The target was [ribosomal protein bS18]-alanine N-acetyltransferase from Gemmatimonadota.

Target sequence: MTVIVRPAIDADIESVALIEQSSFSDPWPRPGFEPLVRAPRCMFIVAEEAPSEGVAGYSVARWVEDEAELLNIAVADEQRGKGIGGVMLDHVVRGLEERGIRHIFLEVRDSNTAARELYRSRGFRELSRRAGYYQRPTEDAIVLAWRRGG

Starting minibinder: MKKEVFKIIEKIFKKGLDDKEVIKEIFKRLSKFGLSYEEIADYIIIFVKRAERRGEINLPREKRMFLFFTIEETLNEYEKNENVYFFIPYRR

Structure prediction before any mutation:
């Protein structure tokens, strides 16, 4: 099994939107993804398991100065459990670090144990909590931070 | 100059205006500082994110999404001959 991570292109948007819709209770609308393909200071990537099998996951990060936010990371339901999320996260962190980013921030639902473990395994640490940040259902967010050099 | 920019943003947010009025006022004031409209949008976004991390504001996710959409919409209104962006800087 070979996972290829590459920049997103316009042809990927339908697949990304479907993954988003199946992954989140409050999905980004399709028009929210279209401008990201060419947006400045934005990393929008997709993961493929062989080109003929289509998009298995995607991630979006953006940055200003030396700070970045990991905005979205999601794997198609049928592709979960294969380490694709970790491959994408490694690609994003490495790419941001190469761009001089010193801090990467993200928020995750308190109940999302799998995502929290993935982030922790890649050096993200809890920074704070945001009470009632998520809706449908209402839930706290855990704010995680990655720092260059540890 | 960065400290003064953030102080202006903070002052305008504290007026208690609705988000659209706040964003328009910030663009108006900061464009007189020689900042590009893109730079103004970036400064507002980083201000909000930093304030959230420090616990100075606590925006529910949907309100945060609307605020950032408003920033991008305002940026698109100011830029000539640019493709219209719809860029939602959410976190998951």
């Amino acid at each position: 099994m070979t996972v290829i991570v590459r920049p997103a292109i316009d042809a990927d948007i339908e697949s990304v939107a479907l993954i988003e819709q199946s992954s989140f209770s409050d999905p980004w609308p399709r028009p929210g993804f279209e401008p990201l393909v060419r947006a400045p200071r934005c990393m929008f990537i997709v993961a493929e398991e062989a080109p003929s099998e289509g998009v298995a996951g995607y991630s979006v990060a953006r940055w200003v100065e030396d700070e970045a936010e990991l905005l979205n990371i999601a794997v198609a339901d049928e592709q979960r459990g294969k380490g694709i999320g970790g491959v994408m996260l490694d690609h994003v962190v490495r790419g941001l670090e190469e761009r001089g980013i010193r801090h990467i921030f993200l928020e995750v639902r308190d109940s999302n144990t799998a995502a929290r473990e993935l982030y922790r395994s890649r050096g993200f640490r809890e920074l704070s909590r945001r009470a009632g940040y998520y809706q449908r259902p209402t839930e706290d967010a855990i704010v995680l931070a990655w720092r260059r050099g540890g | 100059m960065k400290k003064e920019v953030f102080k202006i943003i903070e002052k305008i947010f504290k007026k208690g205006l609705d988000d659209k009025e706040v964003i328009k006022e910030i663009f108006k004031r900061l464009s007189k500082f020689g900042l590009s409209y893109e730079e103004i949008a970036d400064y507002i976004i980083i201000f909000v994110k930093r304030a959230e991390r420090r616990g100075e504001i606590n925006l529910p996710r949907e309100k945060r999404m609307f605020l950032f959409f408003t920033i991008e919409e305002t940026l698109n209104e100011y830029e000539k001959n640019e493709n219209v962006y719809f860029f939602i800087p959410y976190r998951r």

Every structure and binding effect described here was predicted by computation, not measured.

The first trial put tryptophan in place of Arg64, in the binder's fourth helix, and serine in place of Arg92, at its tail. The result was a predicted loss, so the starting design remained the current lead. Arg64 had rested against the target's Tyr133, though near the like charge of Arg130, while Arg92 had only grazed the target. The variant could not be placed reliably, leaving the cause unclear.

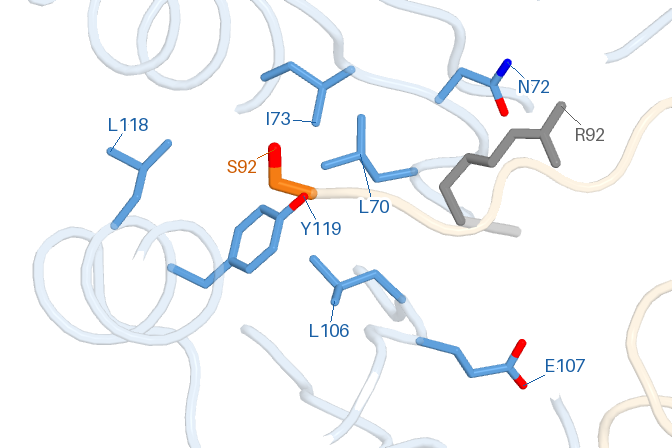
Serine (orange) in place of Arg92 (gray), with the variant overlaid on the earlier pose and target residues, including Asn72 and Glu107, in blue. Only one of the repeated predictions is pictured each time, with dashes for its possible hydrogen bonds; only those that persist from model to model count as bonds in the text.

Trial 2 tried methionine in place of Arg53, in the third helix, and alanine in place of Tyr90, in the fifth. Predicted binding held steady, and neither change was kept. Arg53 had formed salt bridges with the target's Glu67 and Glu69, whereas neither new residue made a lasting contact. The binder shifted and its Lys49 paired with Glu67, which may have compensated.

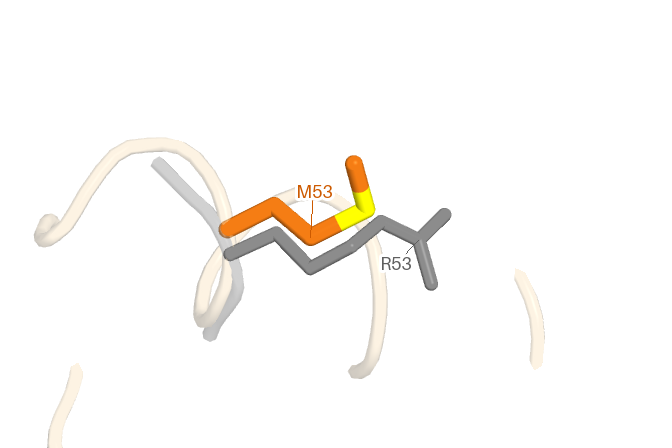
Methionine in place of Arg53, with the old binder overlaid on the new pose and no target residue close enough to draw.

Leucine in place of Asp42 and lysine in place of Glu52, both in the third helix, gave a predicted loss in trial 3. Asp42 had paired with the target's Arg41 and Arg62, and Glu52 with its Arg130. Removing acids that faced arginines was a plausible cause, but the variant had no dependable pose to confirm it.

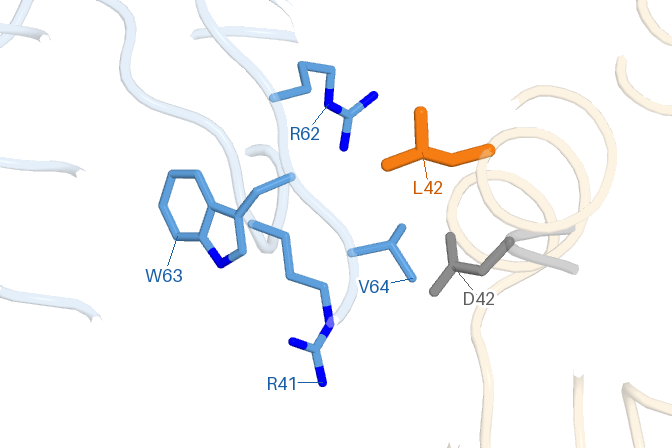
Leucine in place of Asp42, beside the target's Arg41, Arg62, Trp63 and Val64.

In trial 4, leucine in place of Tyr85 and valine in place of Ile88 left predicted binding about the same, and the current lead stayed. These positions, in a loop and the fifth helix, had no persistent contact with the target before or after.

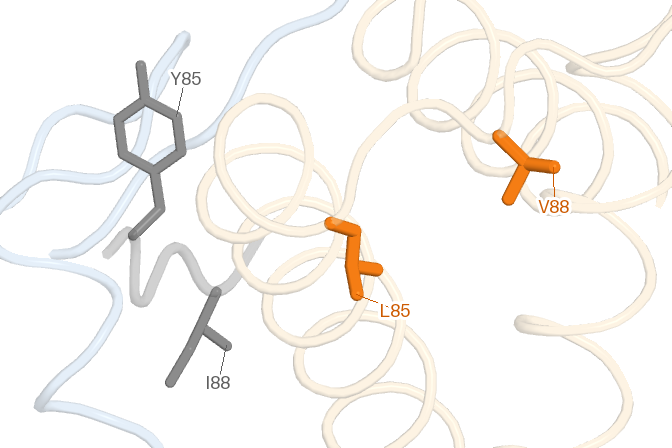
Leucine in place of Tyr85 and valine in place of Ile88, with the old binder overlaid on the new pose and no target residue in range.

Trial 5 brought asparagine in place of Tyr43 and leucine in place of Pro60. It made little predicted difference and was set aside. The third helix lost a faint touch on the target's Glu65, while the loop leucine skimmed the target's Gly132, Tyr133 and Gln135 much as proline had.

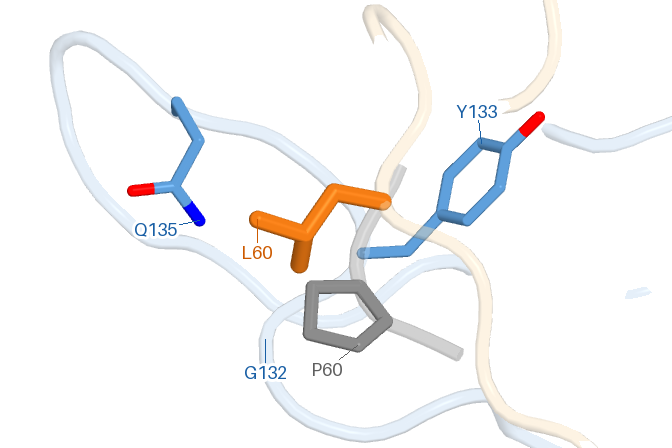
Leucine in place of Pro60, near the target's Gly132, Tyr133 and Gln135.

With glutamine in place of Tyr85 and arginine in place of Tyr90, the design in trial 6 was expected to bind about as well as the current lead and was not adopted. The pose moved, but neither new side chain engaged the target, and Tyr90 had only brushed the target's Pro29.

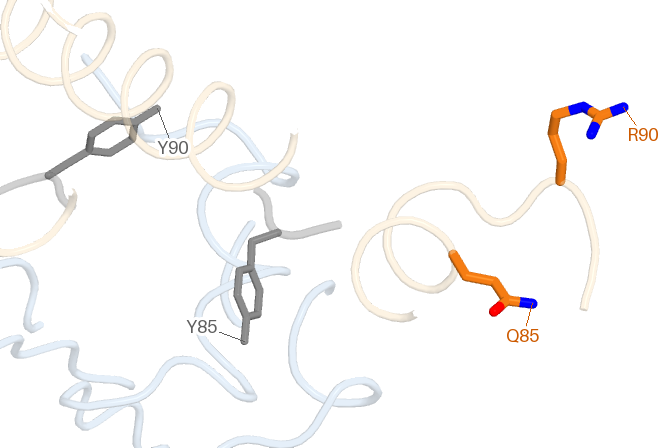
Arginine in place of Tyr90 and glutamine in place of Tyr85, with the old binder overlaid on the new pose and no target residue nearby.

Trial 7 put methionine in place of Ile46 and isoleucine in place of Arg91. This was a predicted gain, and the design became the current lead. From the third helix, Ile46 had leaned on the target's Val64, and the longer, flexible methionine also reached Glu67 and Glu69. Position 91, in the fifth helix, had no steady contact either way. The binder resettled, bringing its Glu39 against the target's Arg41 and its Tyr43 against Val64, although its Glu52 lost the salt bridge to Arg130. Broader packing probably helped, but the two changes were not tested apart.

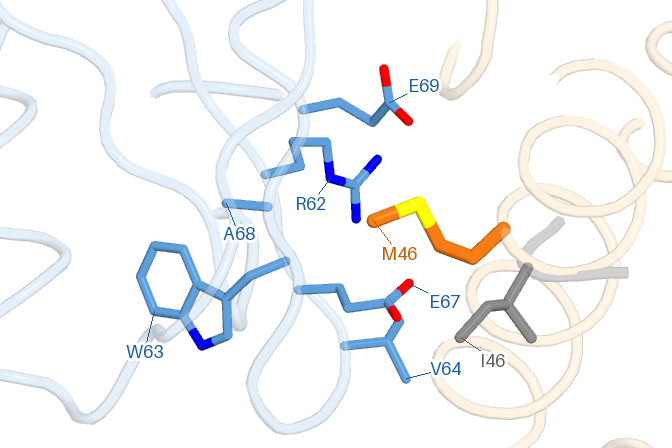
Methionine in place of Ile46, facing the target's Val64, Glu67 and Glu69.

Trial 8 combined methionine in place of Lys49, tyrosine in place of Arg53 and phenylalanine in place of Tyr85. A large predicted loss followed. On the third helix, Lys49 had formed a salt bridge with the target's Glu107, and Arg53 with its Glu67 and Glu69. In the shifted pose, methionine hardly reached this acidic patch, and tyrosine offered hydrogen bonds and packing but no charge. Residue 85 moved from the target's Pro31 to Pro35. Losing both positive charges may explain the contrast with trial 2, where Lys49 remained.

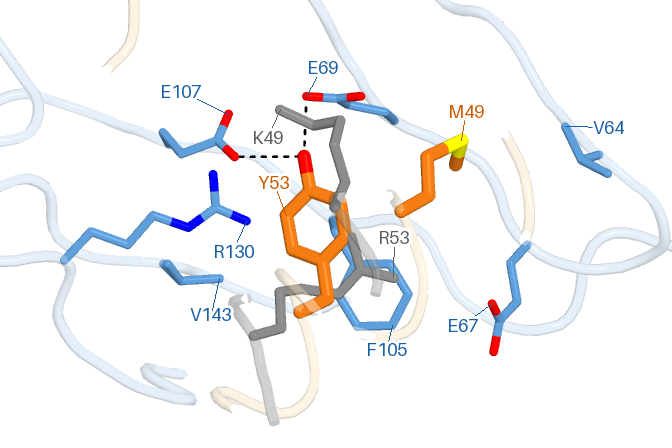
Tyrosine in place of Arg53 and methionine in place of Lys49, near the target's Glu67, Glu69, Phe105 and Glu107.

Trial 9 had aspartate in place of Glu38, lysine in place of Pro89 and phenylalanine in place of Arg92. The variant was expected to be a much weaker binder. In the current lead, Pro89 of the fifth helix nestled against the target's Trp28 and Leu36, while Arg92 paired with the target's Glu20 and lay against Phe24 and Trp28. Neither replacement held those contacts, a likely source of the loss. On the third helix, residue 38 traded packing against the target's Pro40 for a backbone hydrogen bond with Arg41.

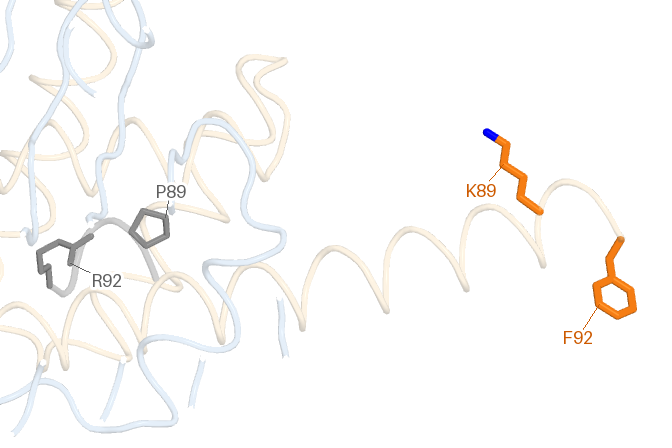
Phenylalanine in place of Arg92 and lysine in place of Pro89, with the old binder overlaid on the new pose and no target residue near enough to show.

Trial 10 introduced asparagine in place of Glu52, asparagine in place of Pro60 and lysine in place of Arg61. Together they gave a predicted gain and were carried forward. Asn52 kept a backbone hydrogen bond with the target's Arg130, and Asn60 only grazed the target. Lys61, in the fourth helix, preserved the salt bridge to the target's Asp26. The binder's Arg64 gained a hydrogen bond to the backbone of the target's Tyr133, which may have helped, but the contacts singled out no one change.

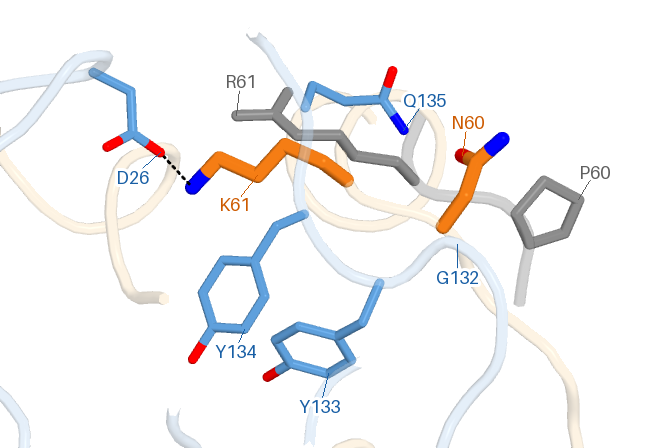
Lysine in place of Arg61 and asparagine in place of Pro60, beside the target's Asp26, Tyr133 and Gln135.

Glutamine in place of Lys2 and tyrosine in place of Phe87 produced a predicted loss in trial 11. From the first helix, Lys2 had formed salt bridges with the target's Asp66 and Glu67, whereas neutral glutamine only rested against Glu65. Tyr87, in the fifth helix, added a glancing contact with the target's Arg62. The missing charge seemed the likelier cause.

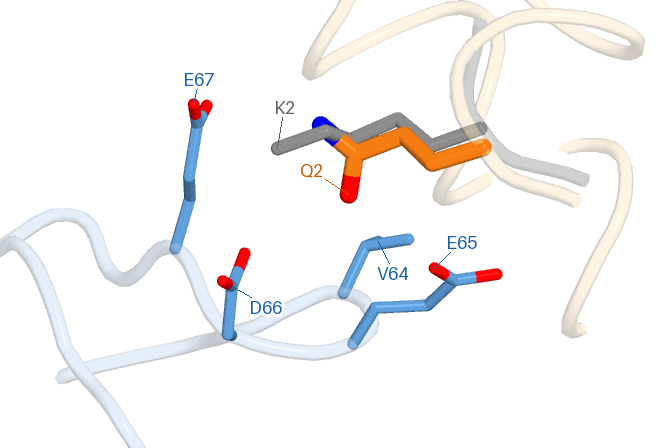
Glutamine in place of Lys2, beside the target's Glu65, Asp66 and Glu67.

Trial 12 paired phenylalanine in place of Met46 with aspartate in place of Glu62. The design was expected to be a stronger binder and became the current lead. The aromatic ring kept methionine's contacts and added the target's Trp63 and Ala68, while Asp62, in the fourth helix, merely brushed the target's Gln135. Fuller coverage of the target's strands probably contributed, though neither change was tested alone.

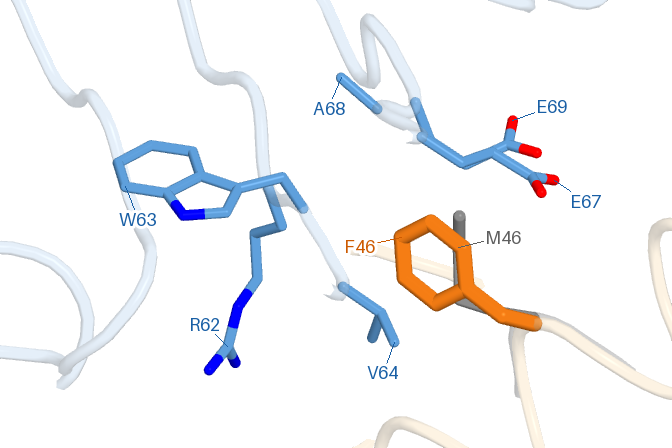
Phenylalanine in place of Met46, facing the target's Trp63, Val64, Glu67, Ala68 and Glu69.

In trial 13, leucine in place of Asp42 and leucine in place of Pro89 led to a predicted loss. Leu42 lay against the target's Arg41 and Arg62 but could not replace the salt bridges. Leu89 retained proline's contacts and added the target's Gly32. As in trial 3, removing the acid was a plausible explanation.

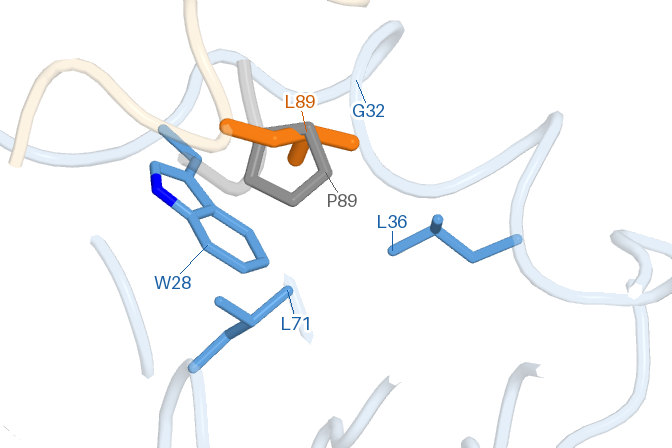
Leucine in place of Pro89, near the target's Trp28, Gly32, Leu36 and Leu71.

Trial 14 tried serine in place of Glu38, methionine in place of Phe46 and threonine in place of Pro89. The predicted loss was large. Methionine gave up the ring's contacts with the target's Trp63 and Ala68, and serine exchanged packing against the target's Pro40 for hydrogen bonds to Arg41. Threonine kept proline's partners. Thinner packing along the third helix may have been responsible.

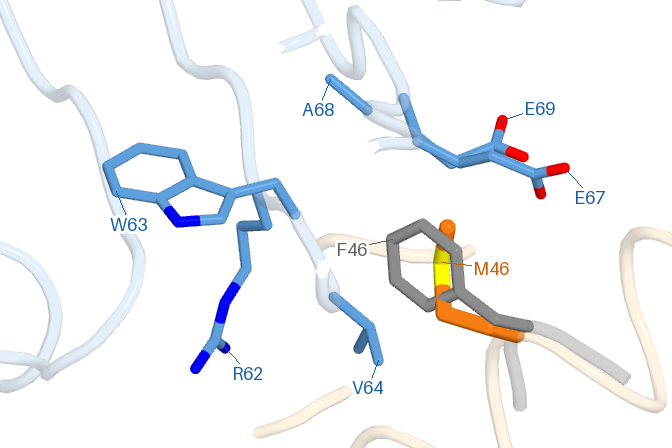
Methionine in place of Phe46, facing the target's Trp63, Val64, Glu67, Ala68 and Glu69.

With methionine in place of Phe6 and serine in place of Glu38, the design in trial 15 was expected to be a weaker binder. Serine again left the target's Pro40 for Arg41, and the binder lost backbone hydrogen bonds with the target's Ser128 and Arg130. Position 6, in the first helix, had no lasting target contact either way, though an effect on the binder's fold remained possible.

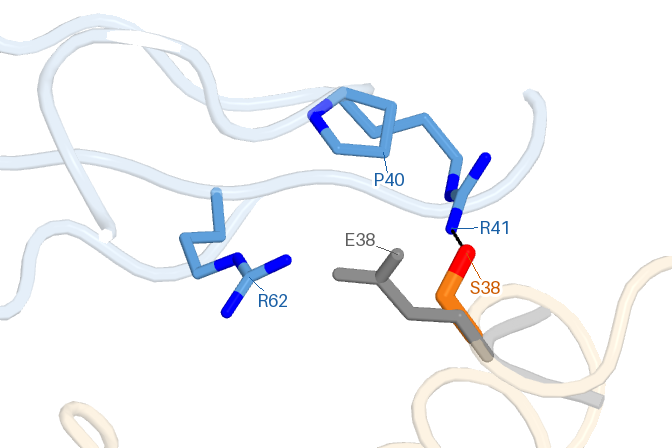
Serine in place of Glu38, near the target's Pro40, Arg41 and Arg62.

The best design overall came from trial 12. It differed from the start by Phe46, Asn52, Asn60, Lys61, Asp62 and Ile91, and was expected to be a far stronger binder, with a confidently modelled interface.

Final sequence: MKKEVFKIIEKIFKKGLDDKEVIKEIFKRLSKFGLSYEEIADYIIFFVKRANRRGEINLNKDKRMFLFFTIEETLNEYEKNENVYFFIPYIR

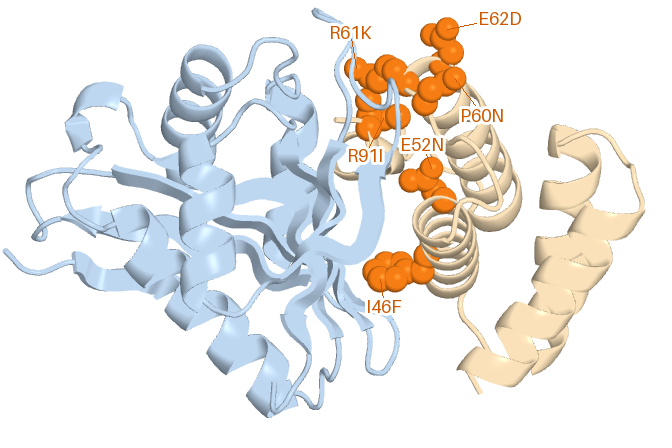
The final complex, with the target in pale blue, the binder in pale orange and side chains that differ from the start as orange spheres.

Against this target, the predictions favored a third helix with a broad hydrophobic side chain at 46, where phenylalanine did best of those tried. Around it, they favored an acid at 42 facing the target's Arg41 and Arg62, positive charges at 49 and 53 facing its Glu67, Glu69 and Glu107, and glutamate over shorter residues at 38. Elsewhere, the preferred binder had lysine at 2 for the target's acidic loop, a positive charge at 61 for its Asp26, and Pro89 and Arg92 against its Trp28. Because changes always came in groups, these preferences were inferences. The main things to avoid appeared to be stripping charges that paired with the target, especially at 49 and 53 together, shrinking residue 46 and breaking the tail's contacts.